# A minibinder against FhaB from Enterobacterales

Target sequence: MVGANRSQLQGYTEVAGKAANVIVANPYGITCNGCGFINTPNVTLTTGKPQLDASGNLAALEVTKGDVTVEGKVLDGSRADAVSLIARATKINADIHANDLAITAGANRVAQDGSVTPIAGEGPVPSVAVDTSALGGMYANRIHLVSSDKGVGVNIGNLLANQGDITLNANGTLALGNASASGKLLANARDMQLQGTQQATGDVALNS

Starting binder sequence: DNINPVIIFFEKNEDDDDDDGLDVPIYGQRSKNNKEPTVTREELEEIIDELDEDDEYTPHEEDGFVVIIFKDGRIRIYQL

Co-folded model of the target and the binder:
């Protein structure tokens, strides 16, 4: 049923003139198929509902459902300083290119200061919080990933952070393929399945 | 960072979609301290007049932002 309510991002989003941060929000889901961003220092794709304070400023995103899916053509975040995917689940079936890449999965309130607080979700718990197929790699200067839903796994294929750290925190099983960081590779999970090569120029710490 | 984001919030649930594909509700927000609009309304009207006549688009305006969503997937954001 539900594809009718998803947002389909199939081209470039460009801010004219003075740069602005952009949040694309749809609780029913977002598909990026060749999406990209111009003149947008911080970009957020989210299934969270925006919560405004009394002055009308964004206070938080409240995520209870929906996925952000990257498929088909690459997500080109190379012109943004940061790309953030904030959803109940994230599916990565095409490459992501970014400078700073952050993925926050789970039912959460995500505040403007970046704090992440678990909240009650809606509908079924996803079977996998972040799921990367063989066609989807994440290539960035640094990569930060948090999955908060208790007991929900994370399945990550290829990660490259070519100027900084890879930091992964999962509240379930982390299945991790090839990961290479120029900085540190730090991973915390309830259980780990190492399915490739994990290496870093800095420290490698894999904790379970 | 003192800049509030432009928020493009899709909460549409209307089922009358006759497949023109441009039924997107919009929600934008500008920083209270941003006093430098990028275009005037007249300039924006000229920009729109120069668009390819085959382009189909839906303009959405709120809180001093105009978000133009094209059928081919481009999104352009202007600050008035």
């Amino acid at each position: 049923m539900v594809g009718a309510n998803r947002s389909q991002l199939q081209g470039y989003t460009e801010v004219a003139g003075k740069a602005a941060n952009v949040i694309v929000a749809n609780p029913y889901g977002i598909t990026c198929n060749g999406c990209g961003f111009i003149n947008t220092p911080n970009v957020t794709l989210t299934t969270g509902k925006p919560q405004l304070d009394a002055s009308g400023n964004l206070a938080a995103l409240e995520v209870t459902k929906g996925d952000v899916t990257v498929e088909g053509k690459v997500l080109d975040g190379s012109r943004a300083d940061a790309v953030s995917l904030i959803a109940r689940a994230t599916k990565i079936n095409a490459d992501i290119h970014a400078n700073d890449l952050a993925i926050t999965a789970g039912a959460n309130r995500v505040a403007q200061d970046g704090s992440v607080t678990p909240i009650a979700g809606e509908g079924p718990v996803p079977s996998v919080a972040v799921d990367t197929s063989a066609l989807g790699g994440m290539y960035a200067n640094r990569i930060h990933l948090v999955s908060s839903d208790k007991g929900v796994g994370v399945n990550i294929g290829n990660l490259l952070a070519n100027q900084g750290d890879i930091t992964l925190n999962a509240n379930g099983t982390l299945a991790l393929g090839n990961a290479s960081a120029s900085g540190k590779l730090l991973a915390n999970a309830r259980d780990m399945q190492l399915q490739g090569t994990q290496q870093a120029t800095g420290d490698v710490a894999l904790n379970s | 960072d003192n800049i509030n984001p432009v928020i493009i919030f899709f909460e549409k649930n209307e089922d009358d979609d006759d497949d023109d594909g441009l039924d997107v509700p919009i929600y934008g927000q500008r920083s209270k301290n941003n006093k430098e609009p990028t275009v005037t309304r007249e300039e924006l009207e000229e920009i729109i007049d120069e668009l390819d006549e085959d382009d189909e688009y839906t303009p959405h305006e709120e809180d001093g932002f105009v978000v133009i969503i094209f059928k081919d997937g481009r999104i352009r954001i202007y600050q008035l």

All structures and binding effects described here come from computational models, and none is an experimental result.

## Strands at the interface

Problem: Binder I8, in the first strand, makes backbone hydrogen bonds with target I23 and A25. What does I8->L do?

Solution: Predicted affinity is about the same, and the parent sequence, the best design so far, stays as it is. L8 keeps those bonds, probably because strand pairing uses main-chain atoms that both residues share.

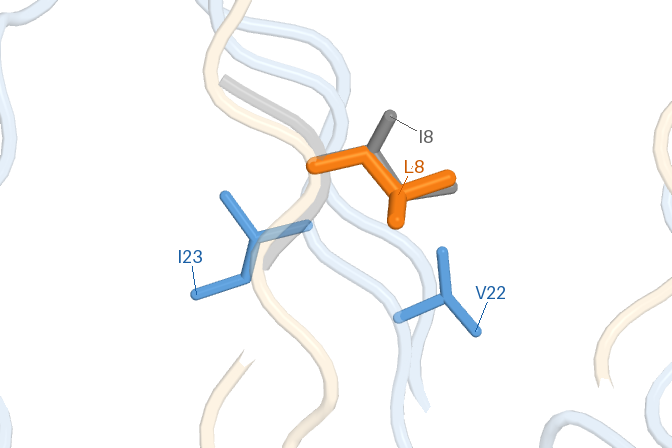
I8->L near target V22 and I23, with the old side chain gray, the new one orange and target residues blue. Here and below, any dashes link polar atoms that lie close in one sampled model; only those that persist from model to model count as bonds in the text.

Problem: Binder F10 rests against target S7, V24 and N26 and pairs its backbone with A25. Binder I77, in the fifth strand, pairs with target E14 and A16 and touches V15. How do F10->D and I77->F fare together?

Solution: The variant is a far poorer predicted binder and is dropped. It has no reliable modelled position on the target. Replacing a greasy ring with a charge could spoil the packing at 10, or the larger F77 could crowd its neighbors, but this round cannot separate the swaps.

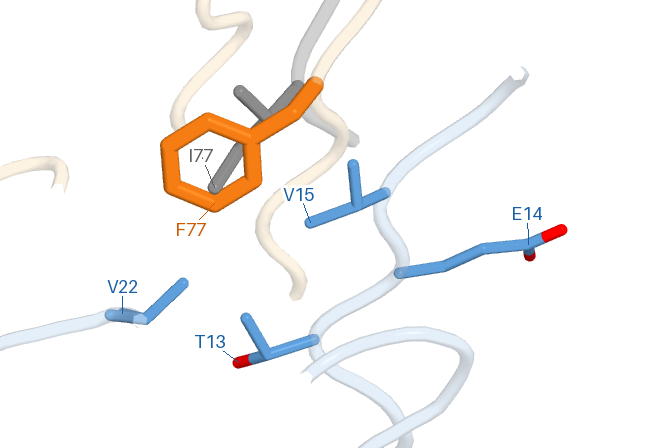
I77->F with target T13, E14, V15 and V22.

Problem: Binder G73, in the fifth strand, only grazes target Q10, G11 and Y12. What follows from G73->P?

Solution: The swap is predicted to impair binding severely and is discarded. The model cannot place this binder with confidence. Proline restricts the backbone and has no amide hydrogen to donate, so it may disrupt a shape that glycine adopts easily.

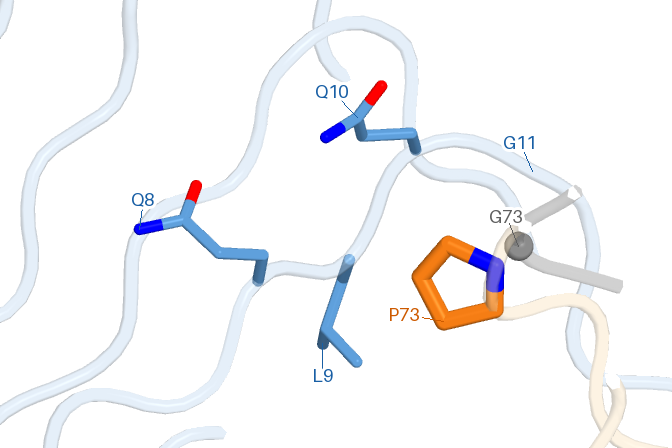
G73->P with target Q8, L9, Q10 and G11.

Problem: Binder Q29, in the second strand, hydrogen-bonds to the backbone of target G56 and touches N57, while binder G73 skims target Q10 to Y12. What about Q29->I with G73->I?

Solution: Predicted affinity is far lower, so neither swap is kept. Again, no dependable arrangement emerges. Isoleucine cannot make glutamine's side-chain hydrogen bond, and position 73 may need glycine's small size or flexibility. The latter would also fit the proline result, but either swap could be responsible here.

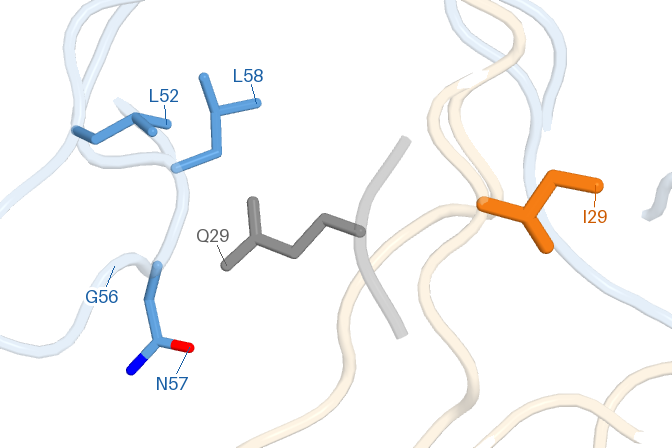
Q29->I laid onto the parent's pose, with target L52, G56, N57 and L58.

## The N-terminal stretch and nearby loops

Problem: Binder I3 lightly brushes target N21, and binder T38, in a loop, lies against target A16, G17 and K18. What happens with I3->T and T38->D?

Solution: The pair is predicted to improve binding, and this variant becomes the parent sequence. T3 has no lasting target contact, while D38 touches G17 and hydrogen-bonds to the backbone of K18. Elsewhere, binder K12 meets target Y28, binder L22 meets target N5, and binder G73 pairs its backbone with target Q10. An acid plausibly suits the lysine's surroundings, and threonine may suit an exposed terminus, though neither swap can be credited alone.

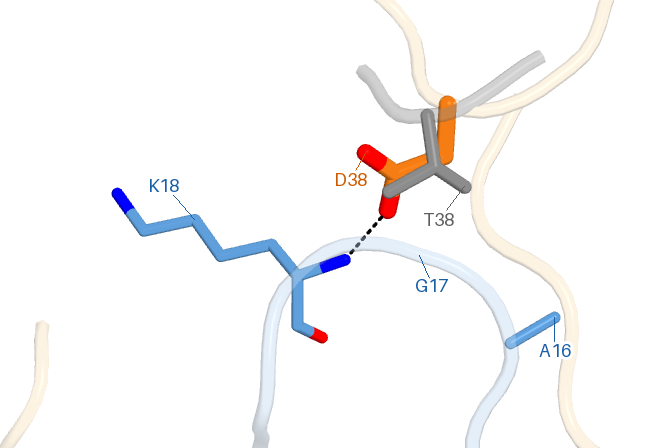
T38->D with target A16, G17 and K18.

Problem: Binder P5, early in the first strand, sits against target N21 and I23. How does P5->R fare?

Solution: It gives a better predicted binder, which is the new parent sequence. R5 touches target N21 and L58 and hydrogen-bonds to Q112. Binder T3 now meets target A20 and binder N4 pairs its backbone with target N21, although binder I75 loses touch with target L9. Removing proline may let the strand pairing extend, while arginine's length reaches more of the surface.

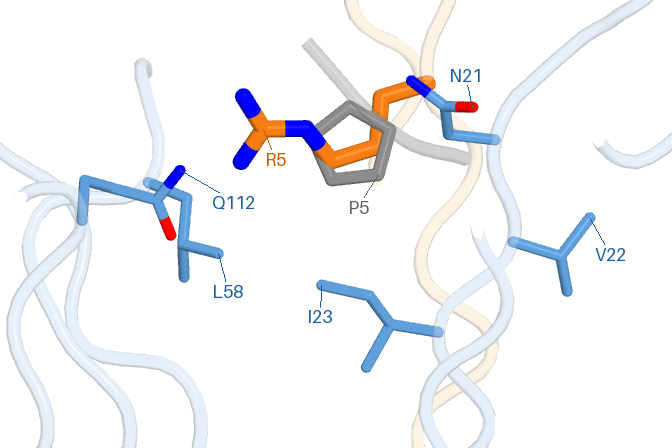
P5->R with target N21, V22, I23, L58 and Q112.

Problem: The ring of binder F9 nestles against target A25, P27, K49 and P50. What is the effect of F9->L?

Solution: This swap is expected to hurt binding and is set aside. L9 loses that packing and takes up backbone bonds with target I23 and A25, the usual partners of binder I8, suggesting that the strand slips by a residue. Binder K12, L22 and D38 also lose contact with target Y28, N5 and K18, respectively. In this sequence, the smaller leucine may anchor the strand less securely.

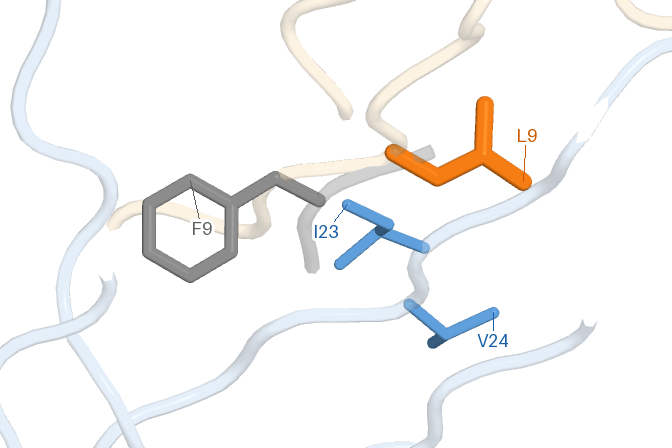
F9->L with target I23 and V24, the old binder laid onto the new pose.

Problem: Binder I8 pairs its backbone with target I23 and A25. What does I8->F do?

Solution: Predicted affinity is lower, and I8 stays. F8 keeps the pairing and adds contact with target V24, but binder I7 leaves target P50, and binder G73 and R74 lose their backbone bonds to target Q10. Since leucine is tolerated here, the bulkier ring probably pushes neighboring parts of the interface out of place.

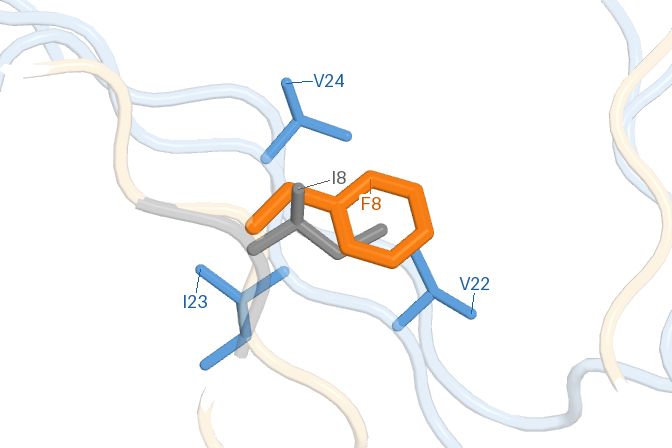
I8->F with target V22, I23 and V24.

## Loops and strand side chains

Problem: Binder D19 lies in an acidic loop with no persistent target contact. What comes of D19->E?

Solution: No real change in binding is predicted, and the parent sequence stands. E19 also stays clear of the target, so a longer side chain of the same charge likely has little to act on.

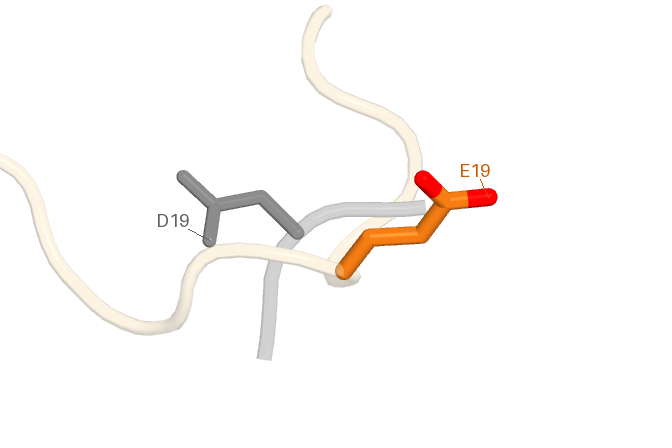
D19->E, with no target residue close enough to draw.

Problem: Binder I75, in the fifth strand, makes backbone bonds with target Y12 and E14 and touches T13. How does I75->M fare?

Solution: The variant is an equally good predicted binder and is not adopted. M75 preserves all these contacts, suggesting that a flexible nonpolar side chain serves as well as a branched one.

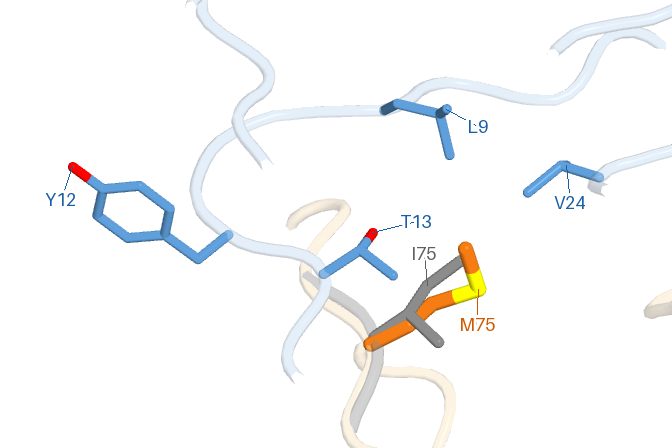
I75->M with target L9, Y12, T13 and V24.

Problem: Binder G21, in the acidic loop, does not consistently reach the target. What follows from G21->D?

Solution: The swap is expected neither to help nor to hurt, so G21 remains. D21 finds no regular partner on the target either, and its added charge presumably faces solvent.

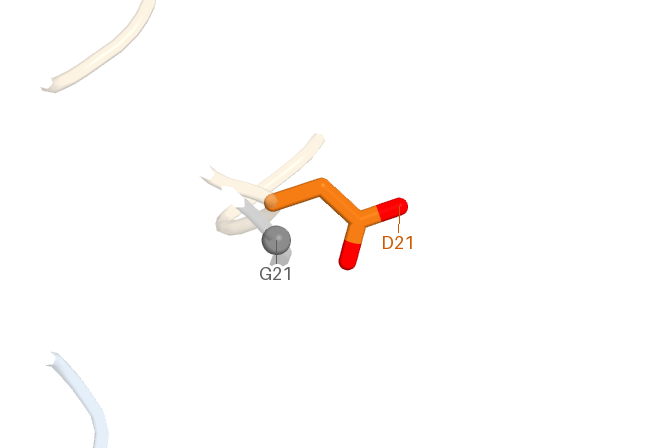
G21->D, with no target residue near enough to show.

Problem: Binder F9 contacts target A25, P27, K49 and P50. Binder F10 touches target V24 and N26 and pairs its backbone with A25. What happens when F9->L comes with F10->W?

Solution: Predicted affinity is about level with that of the parent sequence, which is retained. L9 now touches target A25 and P50. W10 keeps the contacts of F10 and also reaches target S7, while binder L22 meets target Y28. Because F9->L alone is predicted to diminish binding, tryptophan appears to compensate, perhaps by holding the strand in place with its broader ring. Its effect beside F9 is untested.

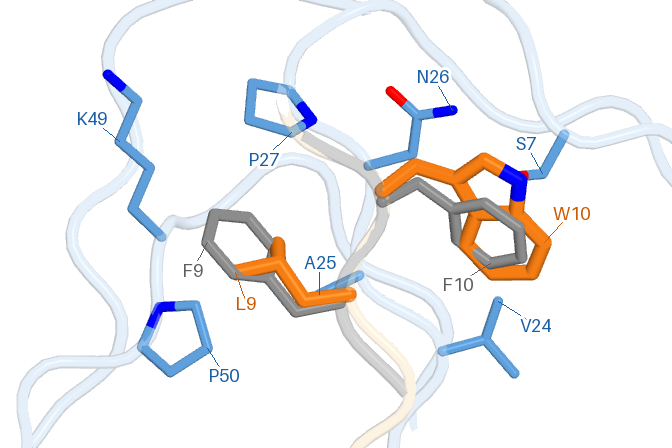
F9->L and F10->W with target S7, V24, A25, N26, P27, K49 and P50.

Problem: Binder E36, in a loop, makes only glancing contact with target K18. What does E36->D do?

Solution: It is predicted to leave binding essentially unchanged and is not carried forward. D36 forms a backbone hydrogen bond to K18, but the charge is the same, and a bond at this exposed edge may add little.

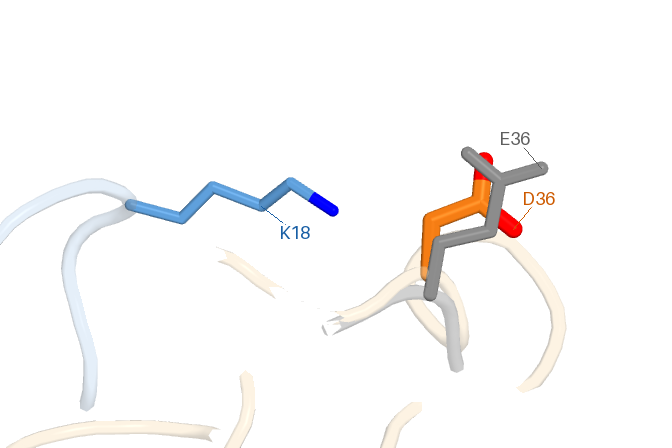
E36->D with target K18.

Problem: Binder D72, in the loop before the fifth strand, scarcely reaches target Q10. How does D72->E fare?

Solution: Predicted affinity holds steady, and D72 stays. E72 is just as marginal a neighbor of Q10, so the extra length seems to find no use.

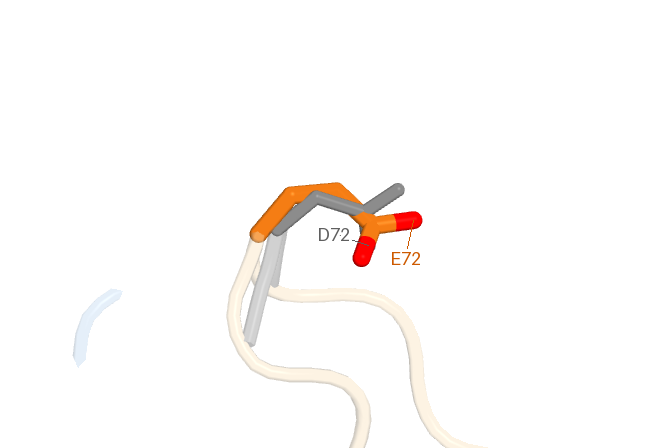
D72->E, with no target residue within drawing range.

Problem: Binder R30, in the loop after the second strand, has no stable contact with the target. What comes of R30->K?

Solution: The swap is predicted to boost binding and joins the parent sequence. K30 makes no stable contact either, but binder V6 now touches target V22, binder N34 touches target K18, and binder E36 makes a backbone hydrogen bond to that lysine. The loop may settle differently, though the contacts do not explain how this swap brings that about.

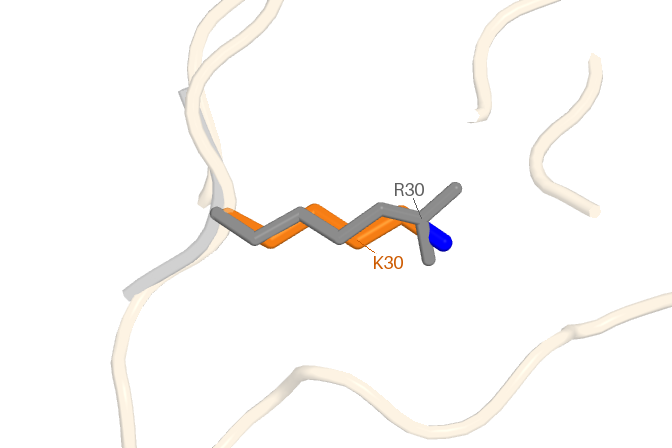
R30->K, with no target residue close enough to appear.

## The whole interface

The best design carries I3->T, P5->R, R30->K and T38->D. It is a far better predicted binder than the starting design, and its interface is modelled with confidence.

Its sequence is: DNTNRVIIFFEKNEDDDDDDGLDVPIYGQKSKNNKEPDVTREELEEIIDELDEDDEYTPHEEDGFVVIIFKDGRIRIYQL

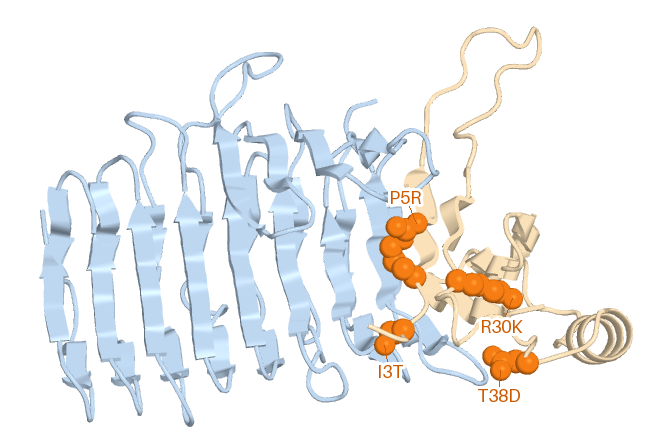
The final complex, with the target pale blue, the binder pale orange and side chains that differ from the start as orange spheres.

The predictions favor a binder that pairs backbones with two stretches of FhaB. Binder N4, V6, I8 and F10 run along target N21 to A25, while binder G73, R74, I75 and I77 follow target Q10 to A16.

Nonpolar side chains support this pairing. The models favor isoleucine or leucine at binder position 8, isoleucine or methionine at 75, and a ring at 9 against target P27 and P50, with leucine there matching it only beside W10. Binder I7 covers target I23, P50 and L58, and binder I77 covers target V15 and V22.

Around the edges, arginine is preferred to proline at binder position 5, and lysine to arginine at 30. Binder D38, introduced along with T3, forms a salt bridge with target K18 in the best design, and binder Q29 hydrogen-bonds to target N57. The swaps tried at binder positions 19, 21, 36 and 72 make little predicted difference.

The predictions argue against proline at binder position 73, phenylalanine at 8 and F9->L alone. They also disfavor F10->D with I77->F, and Q29->I with G73->I, although the blame within each pair is unresolved.